Designing a minibinder against a Clostridium methyl-accepting transducer protein

Our target is a methyl-accepting transducer domain-containing protein from Clostridium.

The target sequence is: MQENNNLINNGEIQTKECIETISNLLNEVRGNITFSEEVANRGDEMNSFIETFEELLAHTKFIENISSEINNVASRTNLLALNASIEAARAGDAGRGFSVVADEVKKLSIGTKELVLSMNDTLKKMYCLTEDANDEIEKLKNRLKNIQQSRNNFSKLSNEIDIIVSKFDELRKMAY

The starting minibinder is: SKKIEEIRKEIEKMLIDSLKIAKKLIDQLVENGDFLSEETKELLKENAEETEQAEEYVKMLKKL

Every structure and every effect on binding here is a computational prediction, not a measurement.

We begin by giving the binder phenylalanine in place of Ala22, on its first helix, and valine in place of Thr51, on its second. Predicted affinity falls sharply. Ala22 only grazed the target's Leu108, and Thr51 its Val73 and Thr77. The altered binder cannot be placed reliably, so we have no new contacts to inspect. The ring may be too bulky, but either replacement could be responsible. The starting design remains our baseline.

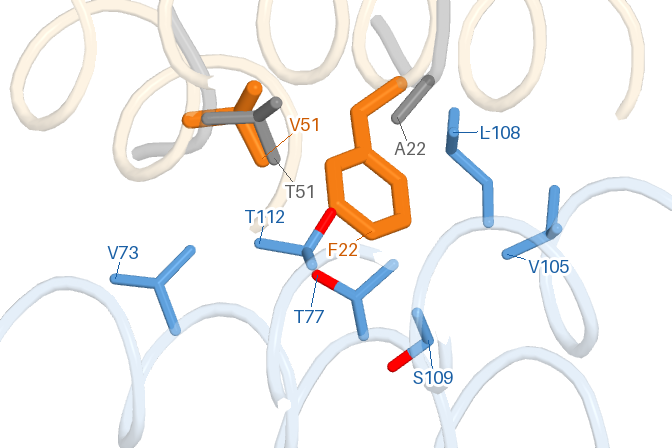
Phenylalanine in place of Ala22 and valine in place of Thr51, with old side chains gray, new ones orange, and target residues including Val73, Thr77 and Leu108 blue. Here and below, any dashes link polar atoms that lie close in one sampled model; some don't hold up in repeat predictions, and the text doesn't count them.

Now take asparagine in place of Ser18 and lysine in place of Ala22, a turn apart on the first helix. Predicted affinity rises. Both original residues scarcely reached the target. Asn18 hydrogen-bonds to the target's Thr112 and Leu108 backbone and rests against Leu115, while Lys22 lies against the target's Thr77 and Leu108 and also bonds to Thr112. Longer side chains with polar tips seem to suit this patch of leucines and threonines, though we cannot divide the credit. Both enter the baseline.

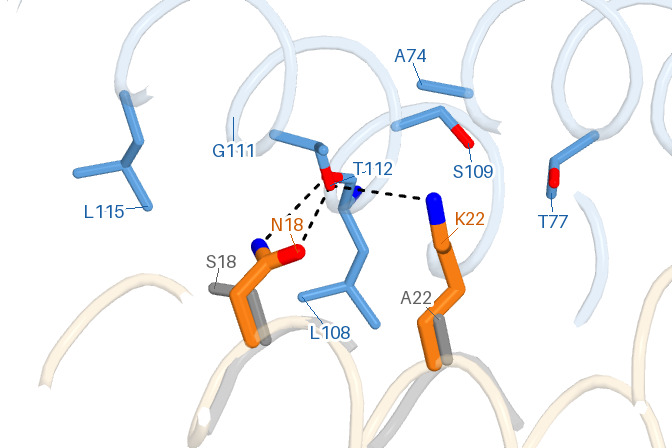
Asparagine in place of Ser18 and lysine in place of Ala22, with target Thr77, Leu108, Thr112 and Leu115.

With lysine in place of Arg8 on the first helix and serine in place of Phe35 in the connecting loop, predicted affinity falls. Arg8 leaned on the target's Met126, whereas lysine finds no lasting partner. Phe35 covered the target's Glu87, Ala88, Ala91, Ala94, Gly95 and Phe98, a surface serine hardly reaches. A patch so rich in small residues probably needs a broad side chain to cover it. We keep neither replacement.

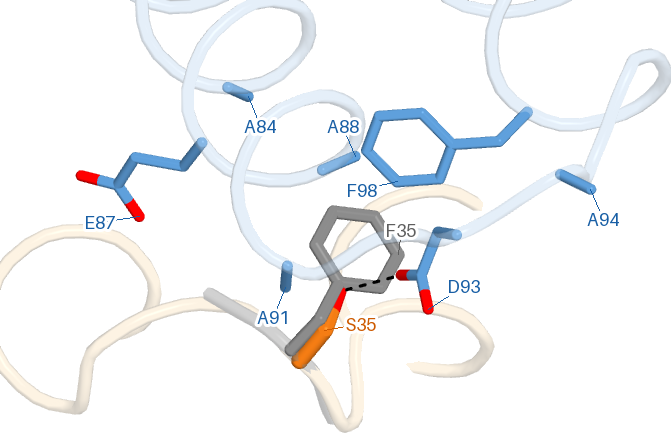
Serine in place of Phe35, with target Glu87, Ala88, Ala91, Ala94 and Phe98.

The next design has aspartate in place of both Leu15 and Glu50, one on each helix. There is a steep fall in predicted affinity, and the baseline stands. Leu15 sat against the target's Thr112 and Leu115, while Glu50 touched its Val73 and formed a salt bridge with its Arg76. Without a dependable new complex, we can only infer that burying a charge, shortening the reach to the arginine, or both, is costly.

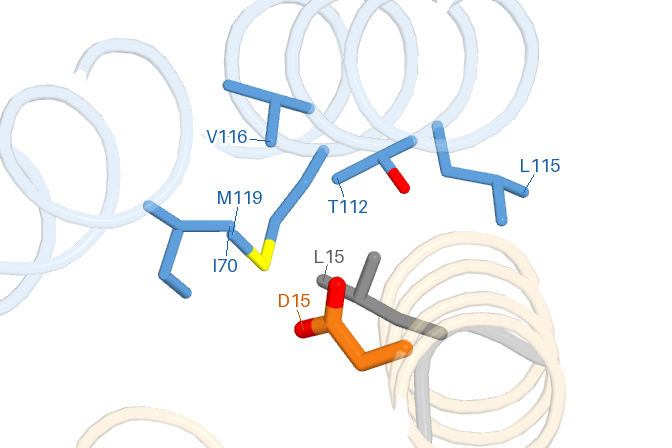
Aspartate in place of Leu15, overlaid on the baseline's pose, with target Thr112, Leu115 and Met119.

What about valine in place of Leu29 and tyrosine in place of Thr40, on either side of the loop? Predicted affinity falls a long way, and both are discarded. Leu29 nestled among the target's Phe98, Val101 and Ala102, and Thr40 hydrogen-bonded to its Glu87. The new arrangement is uncertain, but valine may be too short, and tyrosine may hold its hydroxyl too far out.

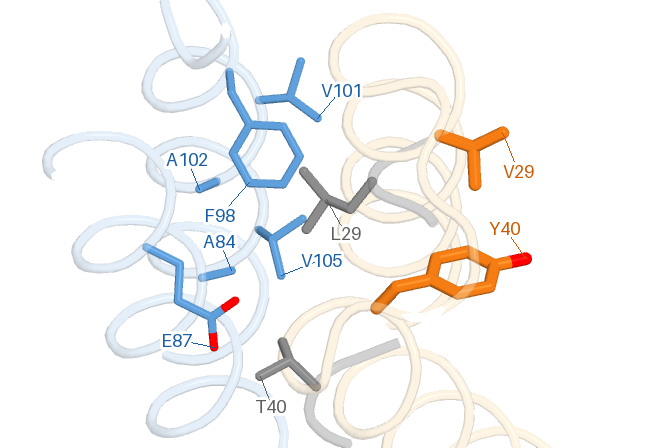
Valine in place of Leu29 and tyrosine in place of Thr40, overlaid on the baseline's pose, with target Glu87, Phe98 and Val101.

Arginine in place of Lys22 comes together with alanine in place of Phe35. Predicted affinity falls heavily, leaving the baseline as it is. No convincing complex emerges. Arginine keeps the positive charge, but its wider tip may not fit where lysine bonded to the target's Thr112. Alanine, like serine before it, removes the loop's aromatic ring, which is another plausible cause.

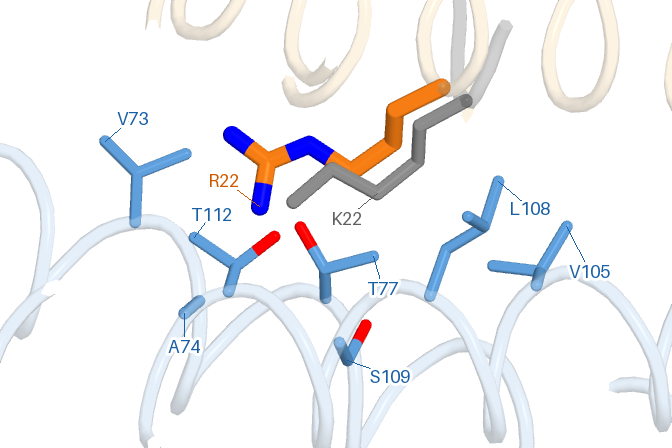
Arginine in place of Lys22, with target Thr77, Leu108 and Thr112.

Next we have serine back in place of Asn18, plus valine in place of Leu43 on the second helix. Predicted affinity falls sharply, so neither stays. The binder's position is now unclear. Serine presumably gives up the hydrogen bonds to the target's Leu108 and Thr112, while valine, shorter and less comfortable in a helix, may lose leucine's contact with the target's Leu80.

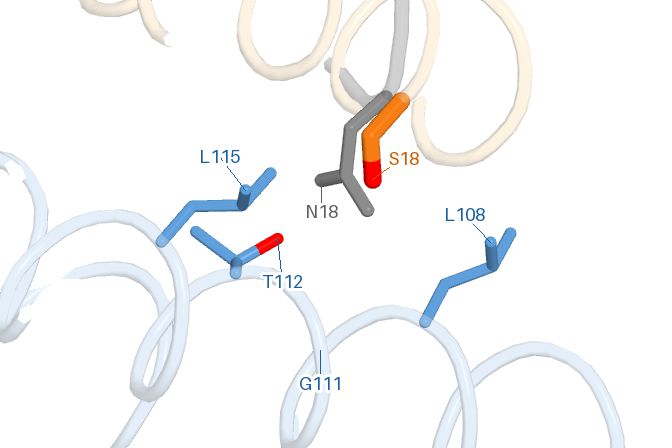
Serine in place of Asn18, with target Leu108, Gly111, Thr112 and Leu115.

Consider arginine in place of Gln28 on the first helix and isoleucine in place of Leu64 at the binder's end. Predicted affinity is about unchanged. Gln28 merely brushed the target's Val101, and arginine makes no consistent contact. Isoleucine still meets the target's His59 and Phe62 but loses Ile63, and the binder's Ser37 loses a hydrogen bond to the target's Glu87. These peripheral positions appear to allow some variation, but we stay with the baseline.

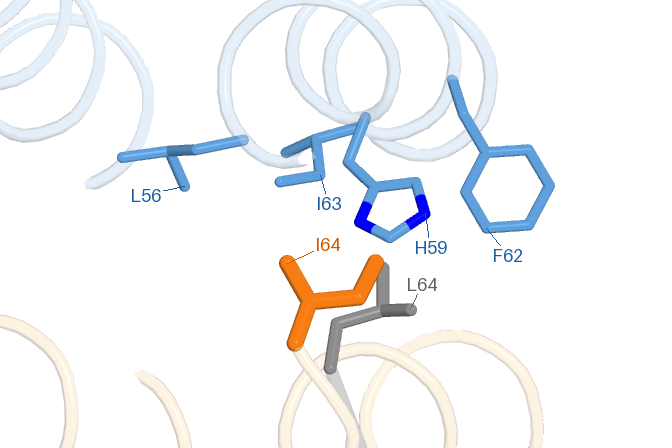
Isoleucine in place of Leu64, with target His59, Phe62 and Ile63.

Another design puts glutamine in place of Leu19 and valine in place of Leu61. Predicted affinity falls far below the baseline, which we retain. Leu19, on the first helix, only skimmed the target's Thr112, but Leu61, late in the second, fitted among its Phe62, Ile63, Ile66 and Met119. No reliable placement results. Valine could underfill that hydrophobic cluster, and glutamine could disturb the binder's own packing.

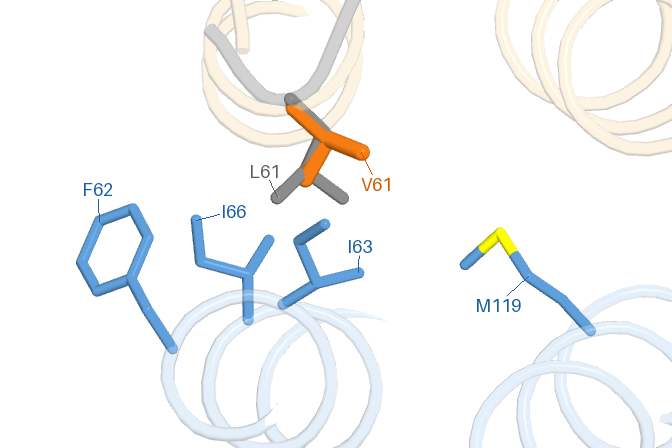
Valine in place of Leu61, with target Phe62, Ile63, Ile66 and Met119.

When the binder has leucine in place of Gln28 and isoleucine in place of Asn47, predicted affinity falls steeply. Gln28 had little contact to lose. Asn47, midway along the second helix, hydrogen-bonded to the target's Thr77 and lay against its Leu80. Isoleucine's side chain cannot make that bond, which makes it the likelier culprit, although the new complex is too uncertain to tell. Both replacements are dropped.

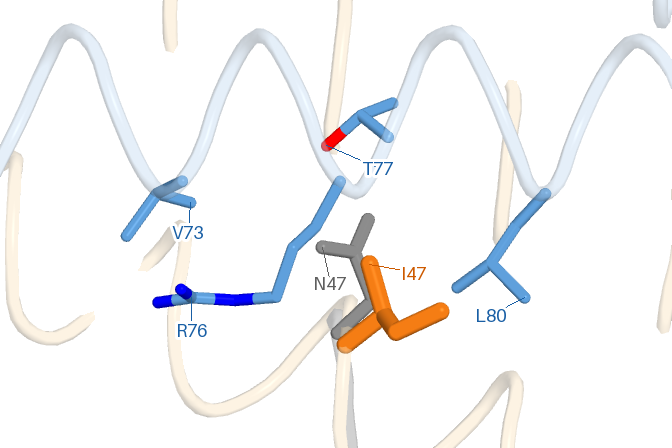
Isoleucine in place of Asn47, overlaid on the baseline's pose, with target Val73, Thr77 and Leu80.

Now look at phenylalanine in place of Ile7, early in the first helix, with glutamine in place of Leu36 in the loop. The fall in predicted affinity is large, and neither goes forward. Ile7 had only glancing contact with the target's Thr122, whereas Leu36 tucked against its Ala84, Glu87 and Phe98. A polar amide may serve poorly there, though we have no trustworthy structure to check.

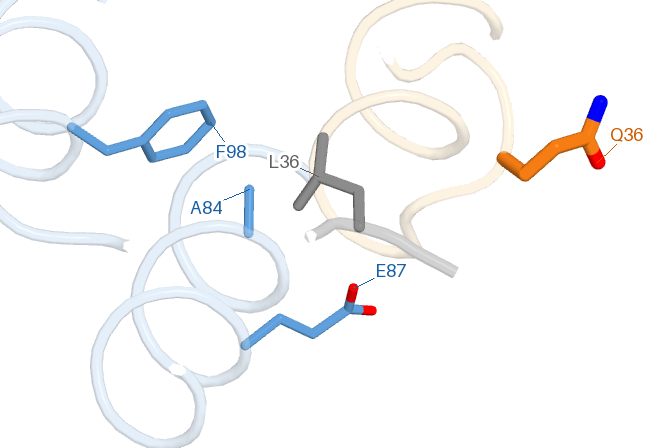
Glutamine in place of Leu36, overlaid on the baseline's pose, with target Ala84, Glu87 and Phe98.

Aspartate in place of Leu36 is paired with tyrosine in place of Thr51. Predicted affinity again falls sharply, and the baseline holds. The binder finds no well-defined position. Aspartate would trade leucine's nonpolar contacts for a negative charge beside the target's Glu87, inviting repulsion, and tyrosine might crowd the target's Val73 and Thr77.

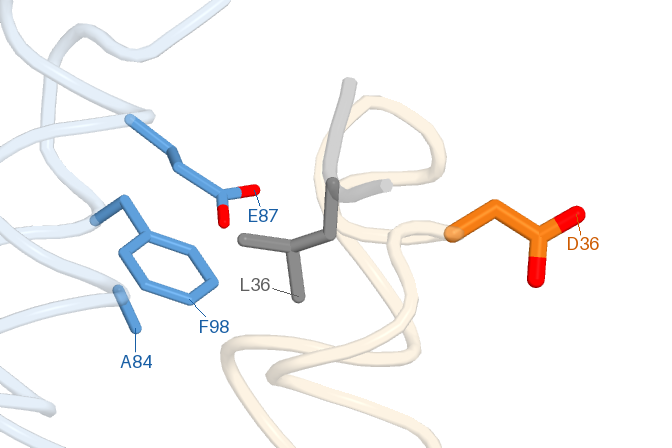
Aspartate in place of Leu36, overlaid on the baseline's pose, with target Ala84, Glu87 and Phe98.

Suppose we have phenylalanine in place of Leu15 and isoleucine in place of Leu43. Predicted affinity falls greatly, so both leucines stay. Leu15 met the target's Thr112 and Leu115, and Leu43 its Leu80; their replacements yield no credible complex. Since both new residues are hydrophobic, shape probably matters as well as greasiness at one or both sites.

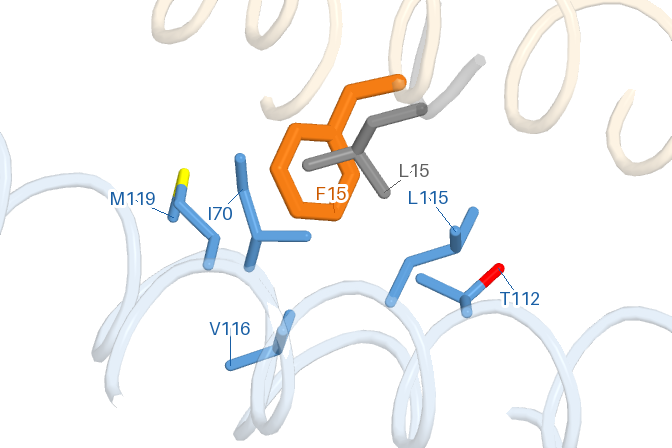
Phenylalanine in place of Leu15, with target Ile70, Thr112, Leu115 and Met119.

We return to the middle of the first helix, with threonine in place of Asn18 and isoleucine in place of Lys22. Predicted affinity falls. Both new side chains touch the target's Leu108, but the hydrogen bonds to its backbone and to Thr112 disappear, as do the contacts of binder positions 22 and 26 with the target's Thr77. Short, branched residues apparently cannot stand in for the longer polar pair, which we keep.

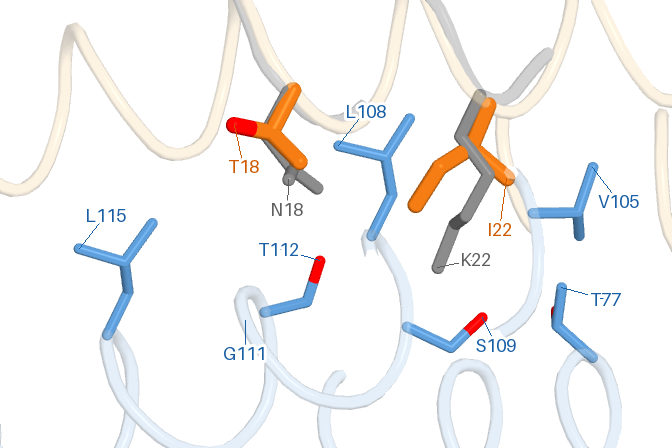
Threonine in place of Asn18 and isoleucine in place of Lys22, with target Thr77, Leu108 and Thr112.

Then comes leucine in place of Glu12 on the first helix, with aspartate in place of Tyr57 on the second. Here predicted affinity rises. Glu12 hardly met the target's Met119, whereas leucine settles against it, a natural nonpolar pairing. Asp57 touches the target's Ile66 as tyrosine did, so its contacts suggest no advantage. The binder's Asn47 also gains a hydrogen bond to the backbone of the target's Val73. Neither replacement is tested alone, and together they make the new baseline.

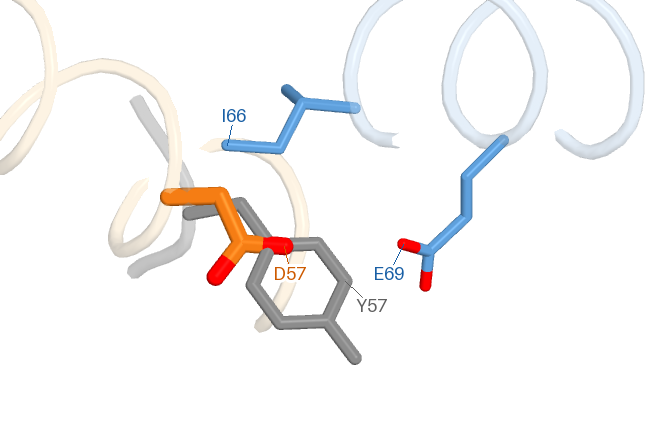
Aspartate in place of Tyr57, with target Ile66 and Glu69.

With lysine in place of Ile11 and methionine in place of Leu44, one on each helix, predicted affinity holds roughly level. Ile11 lay against the target's Ser118 and Met119; lysine loses Met119 but adds a hydrogen bond to Ser118. Methionine keeps leucine's contact with the target's Leu80 and extends to Ala84. Gains and losses here and elsewhere may cancel, and the baseline does not change.

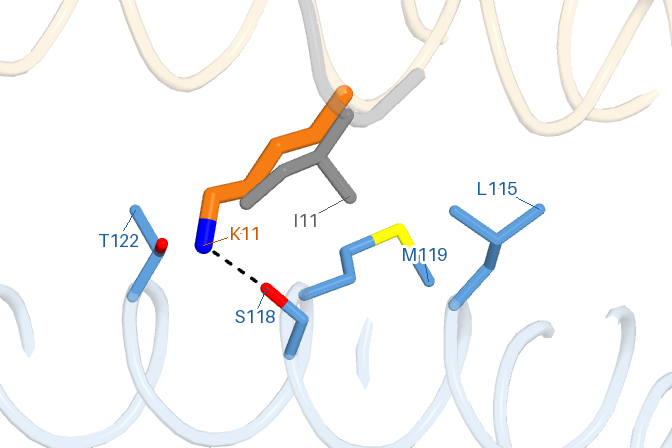
Lysine in place of Ile11, with target Ser118 and Met119.

Take phenylalanine in place of Ile7 again, this time with glutamine in place of Asn18. Predicted affinity falls sharply, and neither is kept. Phe7 makes fuller contact with the target's Thr122. Gln18 still touches the target's Leu115, but bonds to the backbone of Thr112, giving up asparagine's bonding pattern. The binder's Ile4, Arg8 and Ile11 lose contact with the target's Leu129, Met126 and Ser118, respectively, so one or both larger residues may be levering the first helix away.

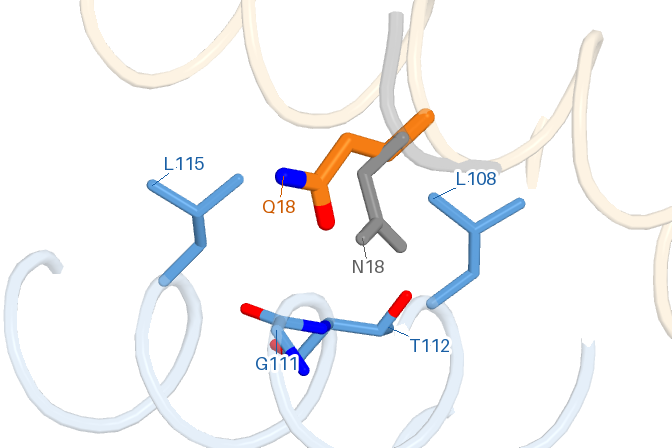
Glutamine in place of Asn18, with target Leu108, Thr112 and Leu115.

The best design overall therefore carries Leu12, Asn18, Lys22 and Asp57. Its predicted affinity is far above the starting design's, and its interface is modelled with confidence.

Its sequence is: SKKIEEIRKEILKMLIDNLKIKKKLIDQLVENGDFLSEETKELLKENAEETEQAEEDVKMLKKL

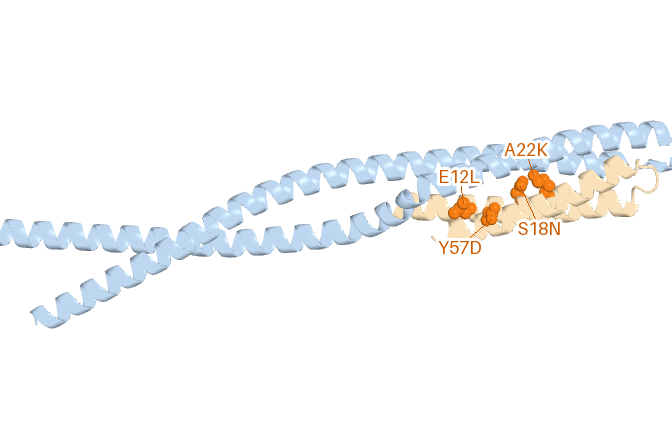
The whole final complex, with the target pale blue, the binder pale orange, and side chains that differ from the start as orange spheres.

So what does this target want? The predictions favor a long hydrophobic face. On the binder's first helix, that includes Leu12 and Leu15 near the target's Met119 and Leu115, and Ile21, Leu25, Ile26 and Leu29 along the stretch from its Leu108 to Phe98. On the second, Leu43 and Leu44 meet the target's Leu80, and Leu61 fills the cluster around its Ile63. In the loop, they favor an aromatic ring at position 35 and leucine at 36.

They also favor polar side chains of just the right reach: Asn18 and Lys22 at the target's Thr112, Asn47 at its Thr77, Ser37 and Thr40 at its Glu87, and Glu50 opposite its Arg76. Binder positions 11, 28, 44, 57 and 64 seem more forgiving.

Because the replacements came in pairs, the warnings are inferences. The predictions argue against shrinking Phe35, putting aspartate at position 15 or polar residues at 36, exchanging the helical interface leucines for valine, and changing the length or tip of Asn18, Lys22 or Asn47. Even a replacement that looks conservative may cost a great deal of predicted affinity.